The site on this target, a DUF6894 domain-containing protein from Methylobacterium, posed a problem of mixed chemistry. Hydrophobic side chains from strands, loops and helices lay among many carboxylates and a few arginines. A binder had to cover the greasy parts without stripping water from charges for which it offered no partner. All structures and binding outcomes described here were computed, and none came from an assay.

Target sequence: MRLMARYFFDVHDSQVTTLDEYGAECADRAAVADEALRVLCEIAGDWPQRHLHHGLRVTVRDGSGHIVHAASIQLSAQWLDEDRPATTPSTRTSGIAA

Starting minibinder, 89 residues: QEEIRRFRRLLYRLNLAYLKSRVEYLMKYGKPSKDEADEIEYLYMKLKEFLKHVDEESKEEIKKYIKMLEKLLEEIEDEEEKKKKKKKQ

The two are predicted to dock like this:
């Protein structure tokens, strides 16, 4: 018979910490780690642009209040062709040599 | 299946708690900007979505956060209207 234990998944961004007041029961450490990653992916995936270049972190507390696990997600993206000149007619006032 | 149901309840509660924390941050420290307006709009849509799925006691709490967001939107619109009047004089 496997015993479930309760863990609390606190969410941190650079500005706020959200404490998990209710927690969730997990069967083992692998389930704890999976839940932490899924929480991060859920929040970041709802609005990737909001979390671009800003990290999210989850810390997991056990029933005694000790932090026993942590996970984080960091998104980054950039255009690699910003050096290329743009070509637009309106930029040069077409038809006029000035 | 029971594990999936417990997982979805956790994500649901944590997501809602995080959204509330973001509203509170914006009320305390928010400044008019495009980024803030975009976040307010997002939070508004998400909290309205949560209203459809929570019990009656939770609905009253979520409505409080929605009212906070409506106030923030009004402040942004008022600042934009003031800028238009200054430019038009």
């Amino acid at each position: 018979m496997r015993l479930m234990a309760r863990y609390f998944f606190d969410v941190h961004d650079s500005q706020v910490t959200t404490l998990d007041e209710y927690g969730a029961e997990c069967a083992d450490r692998a389930a704890v780690a999976d839940e932490a990653l899924r929480v991060l992916c859920e929040i970041a995936g709802d609005w990737p642009q909001r979390h671009l270049h800003h990290g999210l972190r989850v810390t997991v507390r056990d029933g005694s209040g000790h932090i026993v696990h942590a996970a984080s997600i960091q998104l980054s993206a950039q255009w690699l062709d910003e050096d290329r000149p743009a070509t637009t007619p309106s930029t040069r006032t077409s038809g006029i040599a000035a | 299946q029971e594990e999936i149901r417990r997982f979805r309840r956790l994500l649901y509660r944590l997501n809602l708690a995080y959204l509330k924390s973001r509203v509170e941050y914006l009320m305390k420290y928010g400044k008019p900007s495009k980024d803030e307006a975009d976040e307010i709009e997002y939070l508004y849509m998400k909290l309205k979505e949560f209203l459809k799925h929570v019990d009656e006691e939770s609905k009253e709490e979520i409505k409080k956060y929605i009212k906070m967001l409506e106030k923030l939107l009004e402040e942004i619109e008022d600042e934009e209207e003031k800028k238009k009047k200054k430019k038009k004089q």

Binder helix 1 supplied most of the starting interface, while helix 2 met the target around W47. Each candidate was made from the running best and compared with it. Mutations always refer to the binder.

## Candidate 1: Y18S

Binder Y18, on helix 1, lay against target V11, D13, I43, H51 and L56 and hydrogen-bonded to D13. With serine there, predicted binding was far weaker. S18 only grazed target T18, and binder S21 and Y25 lost interactions too. Serine kept a hydroxyl, but was probably too short to fill the hydrophobic patch or reach the carboxylate.

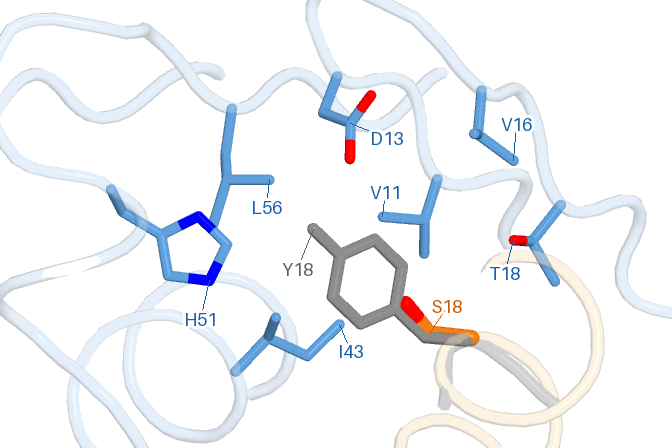
Y18S among target V11, D13, I43, H51 and L56, with the old side chain gray, the new one orange and target residues blue. The close-ups each come from a single predicted structure, whose polar contacts are dashed; only those that persist from model to model count as bonds in the text.

## Candidate 2: Y18V

Valine replaced the same tyrosine, which spanned target V11, I43 and L56 and bonded to D13. This candidate ranked worse. V18 touched only target V11 and T18, and binder R22 lost its salt bridge to target D13. A small hydrophobic group apparently recovered only part of what tyrosine supplied, so Y18 stayed.

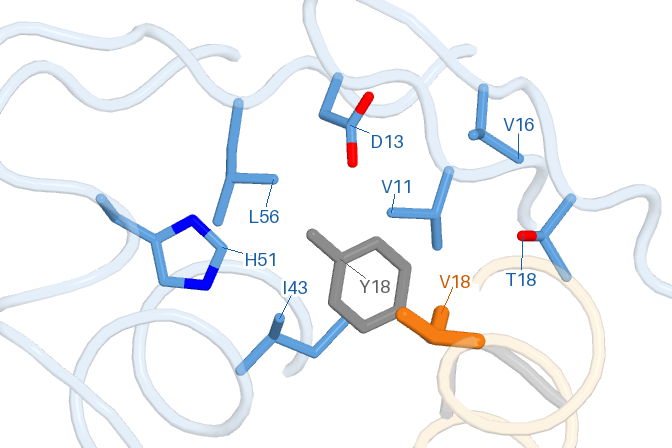
Y18V with target V11, D13, T18, I43 and L56.

## Candidate 3: Y42N

On helix 2, binder Y42 rested against target W47. Asparagine was predicted to improve binding, and Y42N entered the running best. N42 still touched W47, while contacts shifted elsewhere: binder N15 gained target I43, for example, and binder Y18 lost target H51. The smaller side chain may have let the helices settle differently, though the contacts gave no clear explanation.

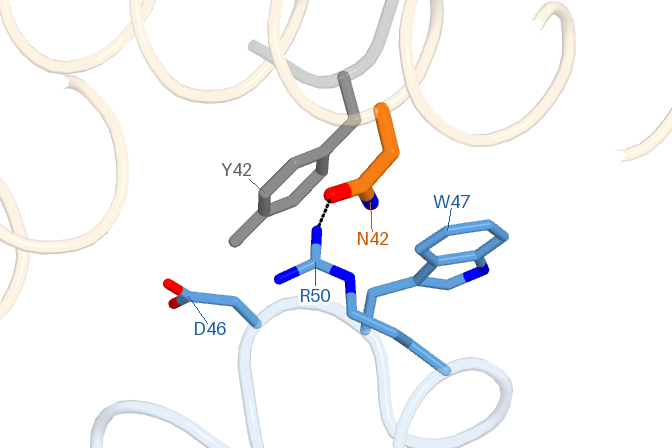
Y42N near target D46, W47 and R50.

## Candidate 4: F7Y

Binder F7 only brushed target E35 in the running best. Adding a hydroxyl left predicted affinity essentially unchanged. Y7 made the same glancing contact, suggesting that the hydroxyl found no useful partner, and F7 was retained.

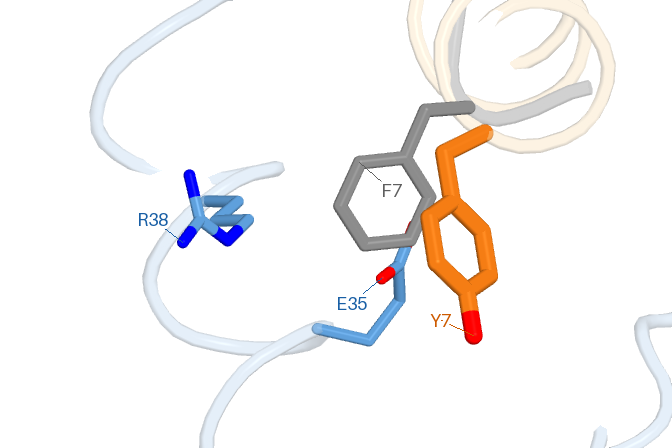
F7Y beside target E35 and R38.

## Candidate 5: D38I

Binder D38, on helix 2, leaned on target W47. The isoleucine version ranked about the same and was not kept. I38 also touched the tryptophan, so extra hydrophobicity seemed to offer little at this position.

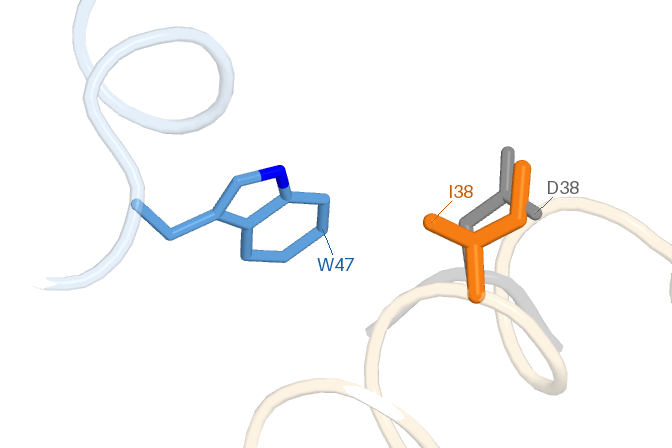
D38I next to target W47.

## Candidate 6: L14S

Binder L14 sat against target D20 and V39, near the middle of the helix 1 interface. Predicted affinity fell sharply with serine. The binder could no longer be placed reliably, leaving no new contacts to interpret. Leucine's nonpolar bulk against V39 had probably helped to seat the helix.

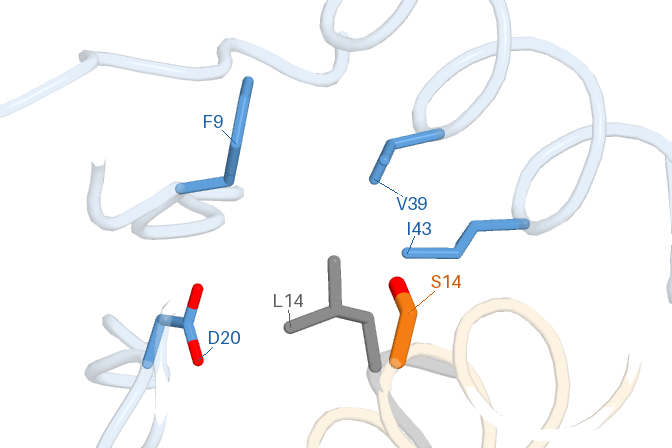
L14S superposed on the earlier design's pose, with target F9, D20, V39 and I43.

## Candidate 7: L19R

Binder L19 made only marginal contact with target D46. Arginine had no appreciable effect on predicted binding, and leucine stayed. R19 did form a salt bridge with target D46 and a hydrogen bond to the backbone of target I43. The cost of desolvating and ordering a flexible side chain may have cancelled their benefit.

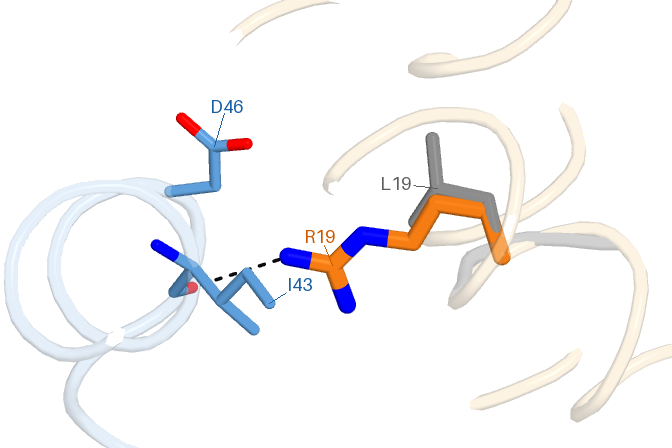
L19R near target I43 and D46.

## Candidate 8: R13E+L14N+N42D

Binder R13 lay against target Y22, L14 against target D20 and V39, and N42 against target W47. Together, the mutations were predicted to impair binding severely. The binder adopted another pose, with N14 hydrogen-bonding to target D13, T18 and R50, E13 skimming target T18 and L19, and D42 making no lasting contact. Losing leucine and bringing more acid to an acidic surface were both plausible causes, but could not be separated.

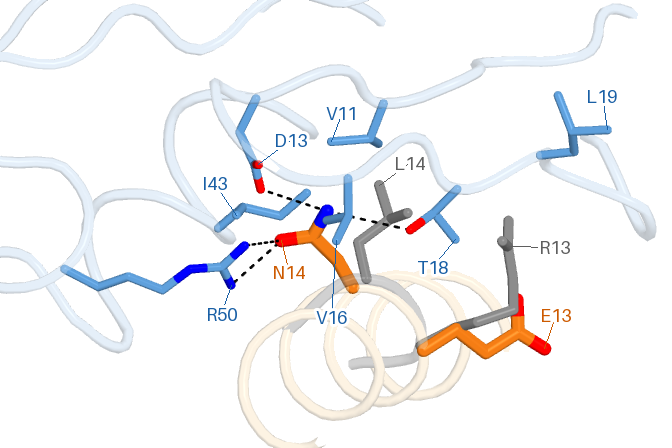
L14N and R13E with target D13, T18, L19 and R50, the old binder superposed on the candidate's pose.

## Candidate 9: R13A+Y18F+D38F

These mutations replaced binder R13 beside target Y22, binder D38 beside target W47, and binder Y18, whose hydroxyl bonded to target D13. The candidate ranked far worse, and no dependable arrangement of the complex emerged. Phenylalanine preserved the ring at position 18 but removed the hydroxyl. That loss may have mattered, although the other mutations could also have been responsible.

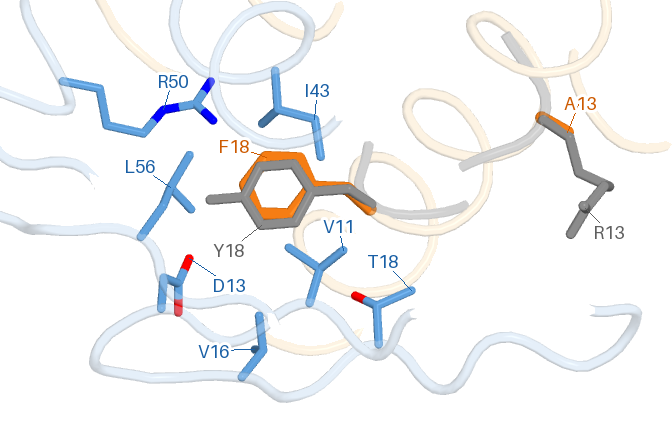
Y18F and R13A superposed on the earlier design's pose, with target V11, D13, I43 and L56.

## Candidate 10: R6M+L14F+N15F

Binder R6 had no consistent partner, L14 touched target D20 and V39, and N15 lay against target E42 and I43 while hydrogen-bonding to target D46. Predicted binding was weaker for this combination. M6 remained unengaged, F14 added contacts with target F9 and E35, and F15 covered target E42, I43 and D46 without the hydrogen bond. Shielding carboxylates with nonpolar rings may have cost more than the wider contact returned.

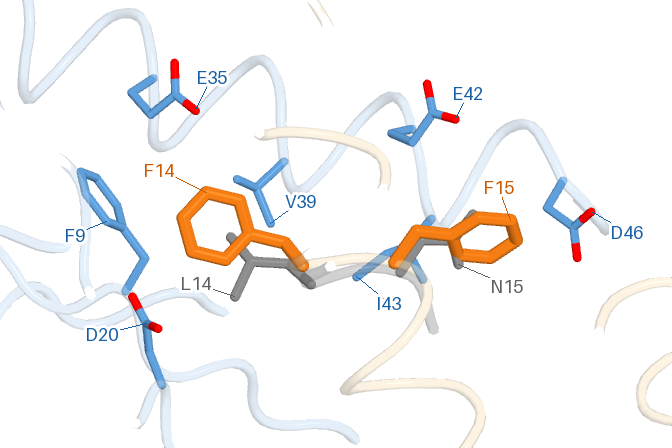
L14F and N15F among target F9, D20, E35, V39, E42, I43 and D46.

## Candidate 11: S21E+Y25R+K46S

Binder S21 hydrogen-bonded to target T18, Y25 bonded to target Q15 and lay against V16, and K46 formed a salt bridge with target D46. Replacing them caused a large drop in predicted affinity. The modelled placement became uncertain. Grip on the target loop and a charge pair on helix 2 had been altered together, so no single mutation could be blamed.

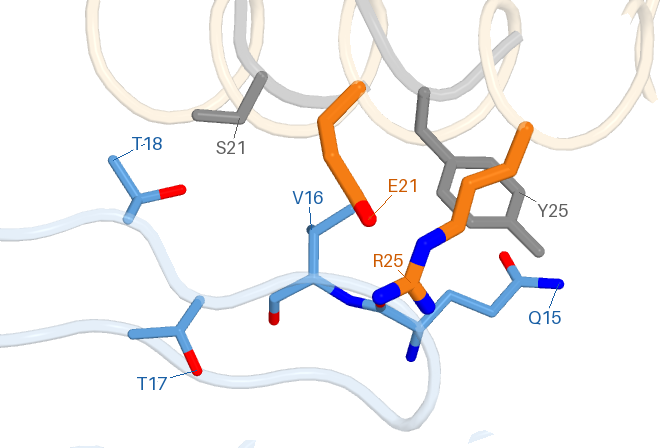
S21E and Y25R superposed on the earlier design's pose, beside target Q15, V16, T17 and T18.

## Candidate 12: L11R+D35E+K87G

Binder L11 rested on target R38 and V39, whereas binder D35 and K87 had no persistent target contacts. This candidate ranked better, and all three mutations were carried forward. R11 kept leucine's contacts and formed salt bridges with target E35 and E42, despite the nearby positive charge of target R38. Binder E35 just brushed target W47, G87 remained unengaged, and binder F7 and L10 gained target C26 and F9, respectively. Arginine's nonpolar stem and charged tip offered the likeliest explanation, though L11R was not tested alone.

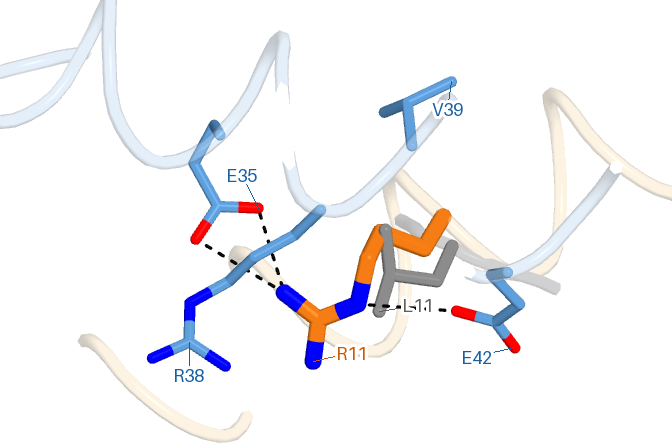
L11R with target E35, R38, V39 and E42.

## Candidate 13: D38E

The mutation lengthened binder D38, which still touched target W47, by a methylene. Predicted binding held about level, so aspartate remained. E38 kept the same contact. Together with D38I, this suggested a position tolerant of both size and charge.

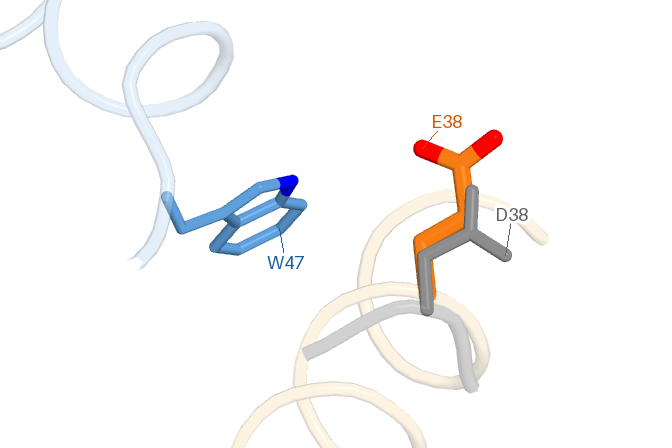
D38E beside target W47.

## Candidate 14: N15R

Binder N15 touched target I43 and hydrogen-bonded to target D46. With arginine, predicted affinity rose, and N15R joined the running best. R15 gave up I43 but lay along target E42 and formed a salt bridge with D46. A charged partner probably suited this acidic stretch better than a neutral amide. Since L19R had also reached D46, without benefit, the position supplying the charge seemed to matter.

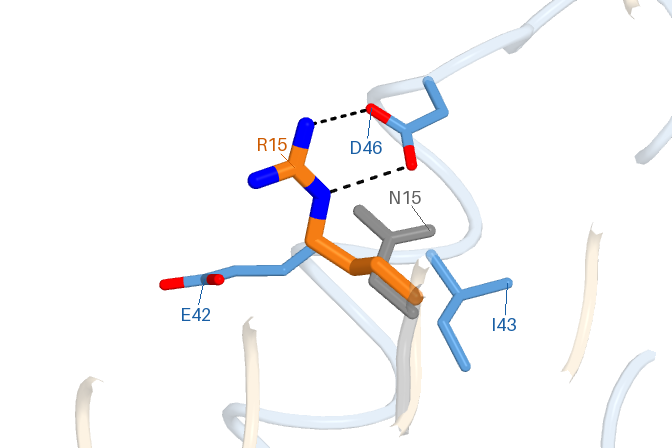
N15R with target E42, I43 and D46.

## Candidate 15: E60K

Binder E60, on helix 3, made no regular contact with the target. Reversing its charge left the ranking about where it was, and the mutation was dropped. K60 likewise found no partner, probably being too distant to influence the interface.

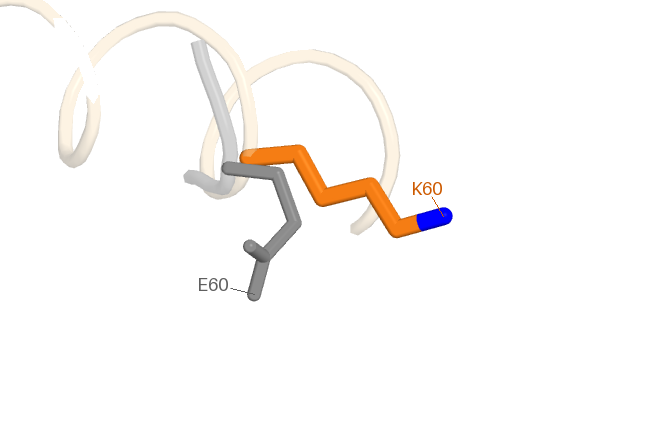
E60K, with no target residue near enough to be drawn.

## Candidate 16: R11Q+R15K+R22K

Binder R11 formed salt bridges with target E35 and E42, R15 with target D46, and R22 with target D13. Exchanging these arginines was predicted to impair binding. Q11 touched target V39 and E42 but lost the bridges, while K15 paired with target E42 and D46, and K22 still paired with target D13. Nearby, binder R6 lost its bond to the backbone of target E25, and binder F7 left target A24 and C26. Because the lysines preserved charge pairing, the neutral Q11 was the leading suspect, though its effect was not isolated.

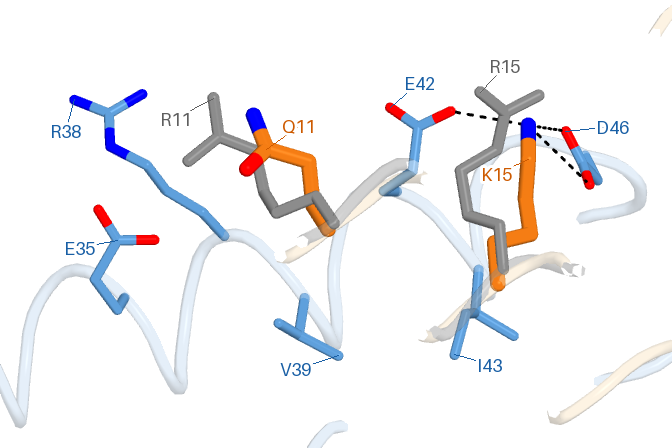
R11Q and R15K with target E35, R38, V39, E42, I43 and D46.

## Candidate 17: F7L+R15M+N42L

Binder F7 lay against target A24, C26 and E35, R15 paired with target D46, and N42 touched target W47. Predicted binding was much weaker with the replacements. L7 retained only target E35, M15 covered target E42, I43 and D46 without a salt bridge, and L42 still met W47, although binder D38 no longer did. Reduced coverage of the strand and unpaired carboxylates probably both contributed.

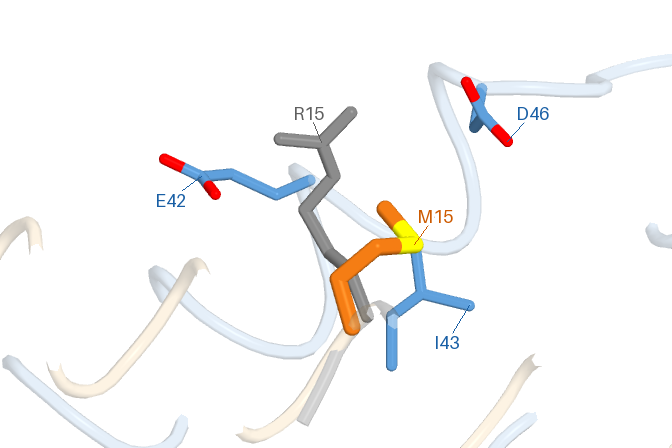
R15M beside target E42, I43 and D46.

## What the target wanted

The overall best was candidate 14, carrying L11R+N15R+D35E+Y42N+K87G. It ranked far better than the start, with a confidently predicted interface.

Final sequence: QEEIRRFRRLRYRLRLAYLKSRVEYLMKYGKPSKEEADEIENLYMKLKEFLKHVDEESKEEIKKYIKMLEKLLEEIEDEEEKKKKKGKQ

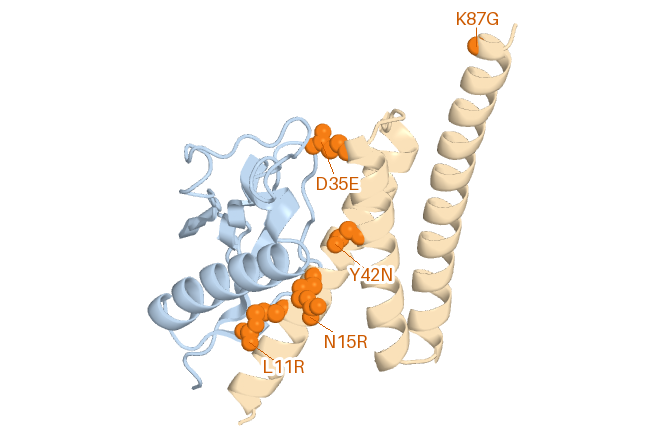
The final complex, with the target pale blue, the binder pale orange and side chains that differ from the start as orange spheres.

The predictions favored a hydrophobic center on helix 1, flanked by matched charges. The clearest anchors were binder L14, against target V39, and binder Y18, with its ring on target V11, I43 and L56 and its hydroxyl at D13. Along the acidic target helix, they favored arginine at binder position 15, facing D46, and probably at 11, between E35 and E42.

Binder F7 and L10 covered the target strands, R13 met target Y22, and S21, R22 and Y25 held the loop from target D13 to T18, although their individual contributions were unresolved. On helix 2, asparagine was preferred to tyrosine at 42, position 38 was tolerant, and binder E39 and K46 paired with target R50 and D46.

The predictions argued against shrinking residues 14 or 18 and, less directly, against nonpolar side chains at 15. They favored charges placed to meet the target's carboxylates, with the hydrophobic anchors left intact.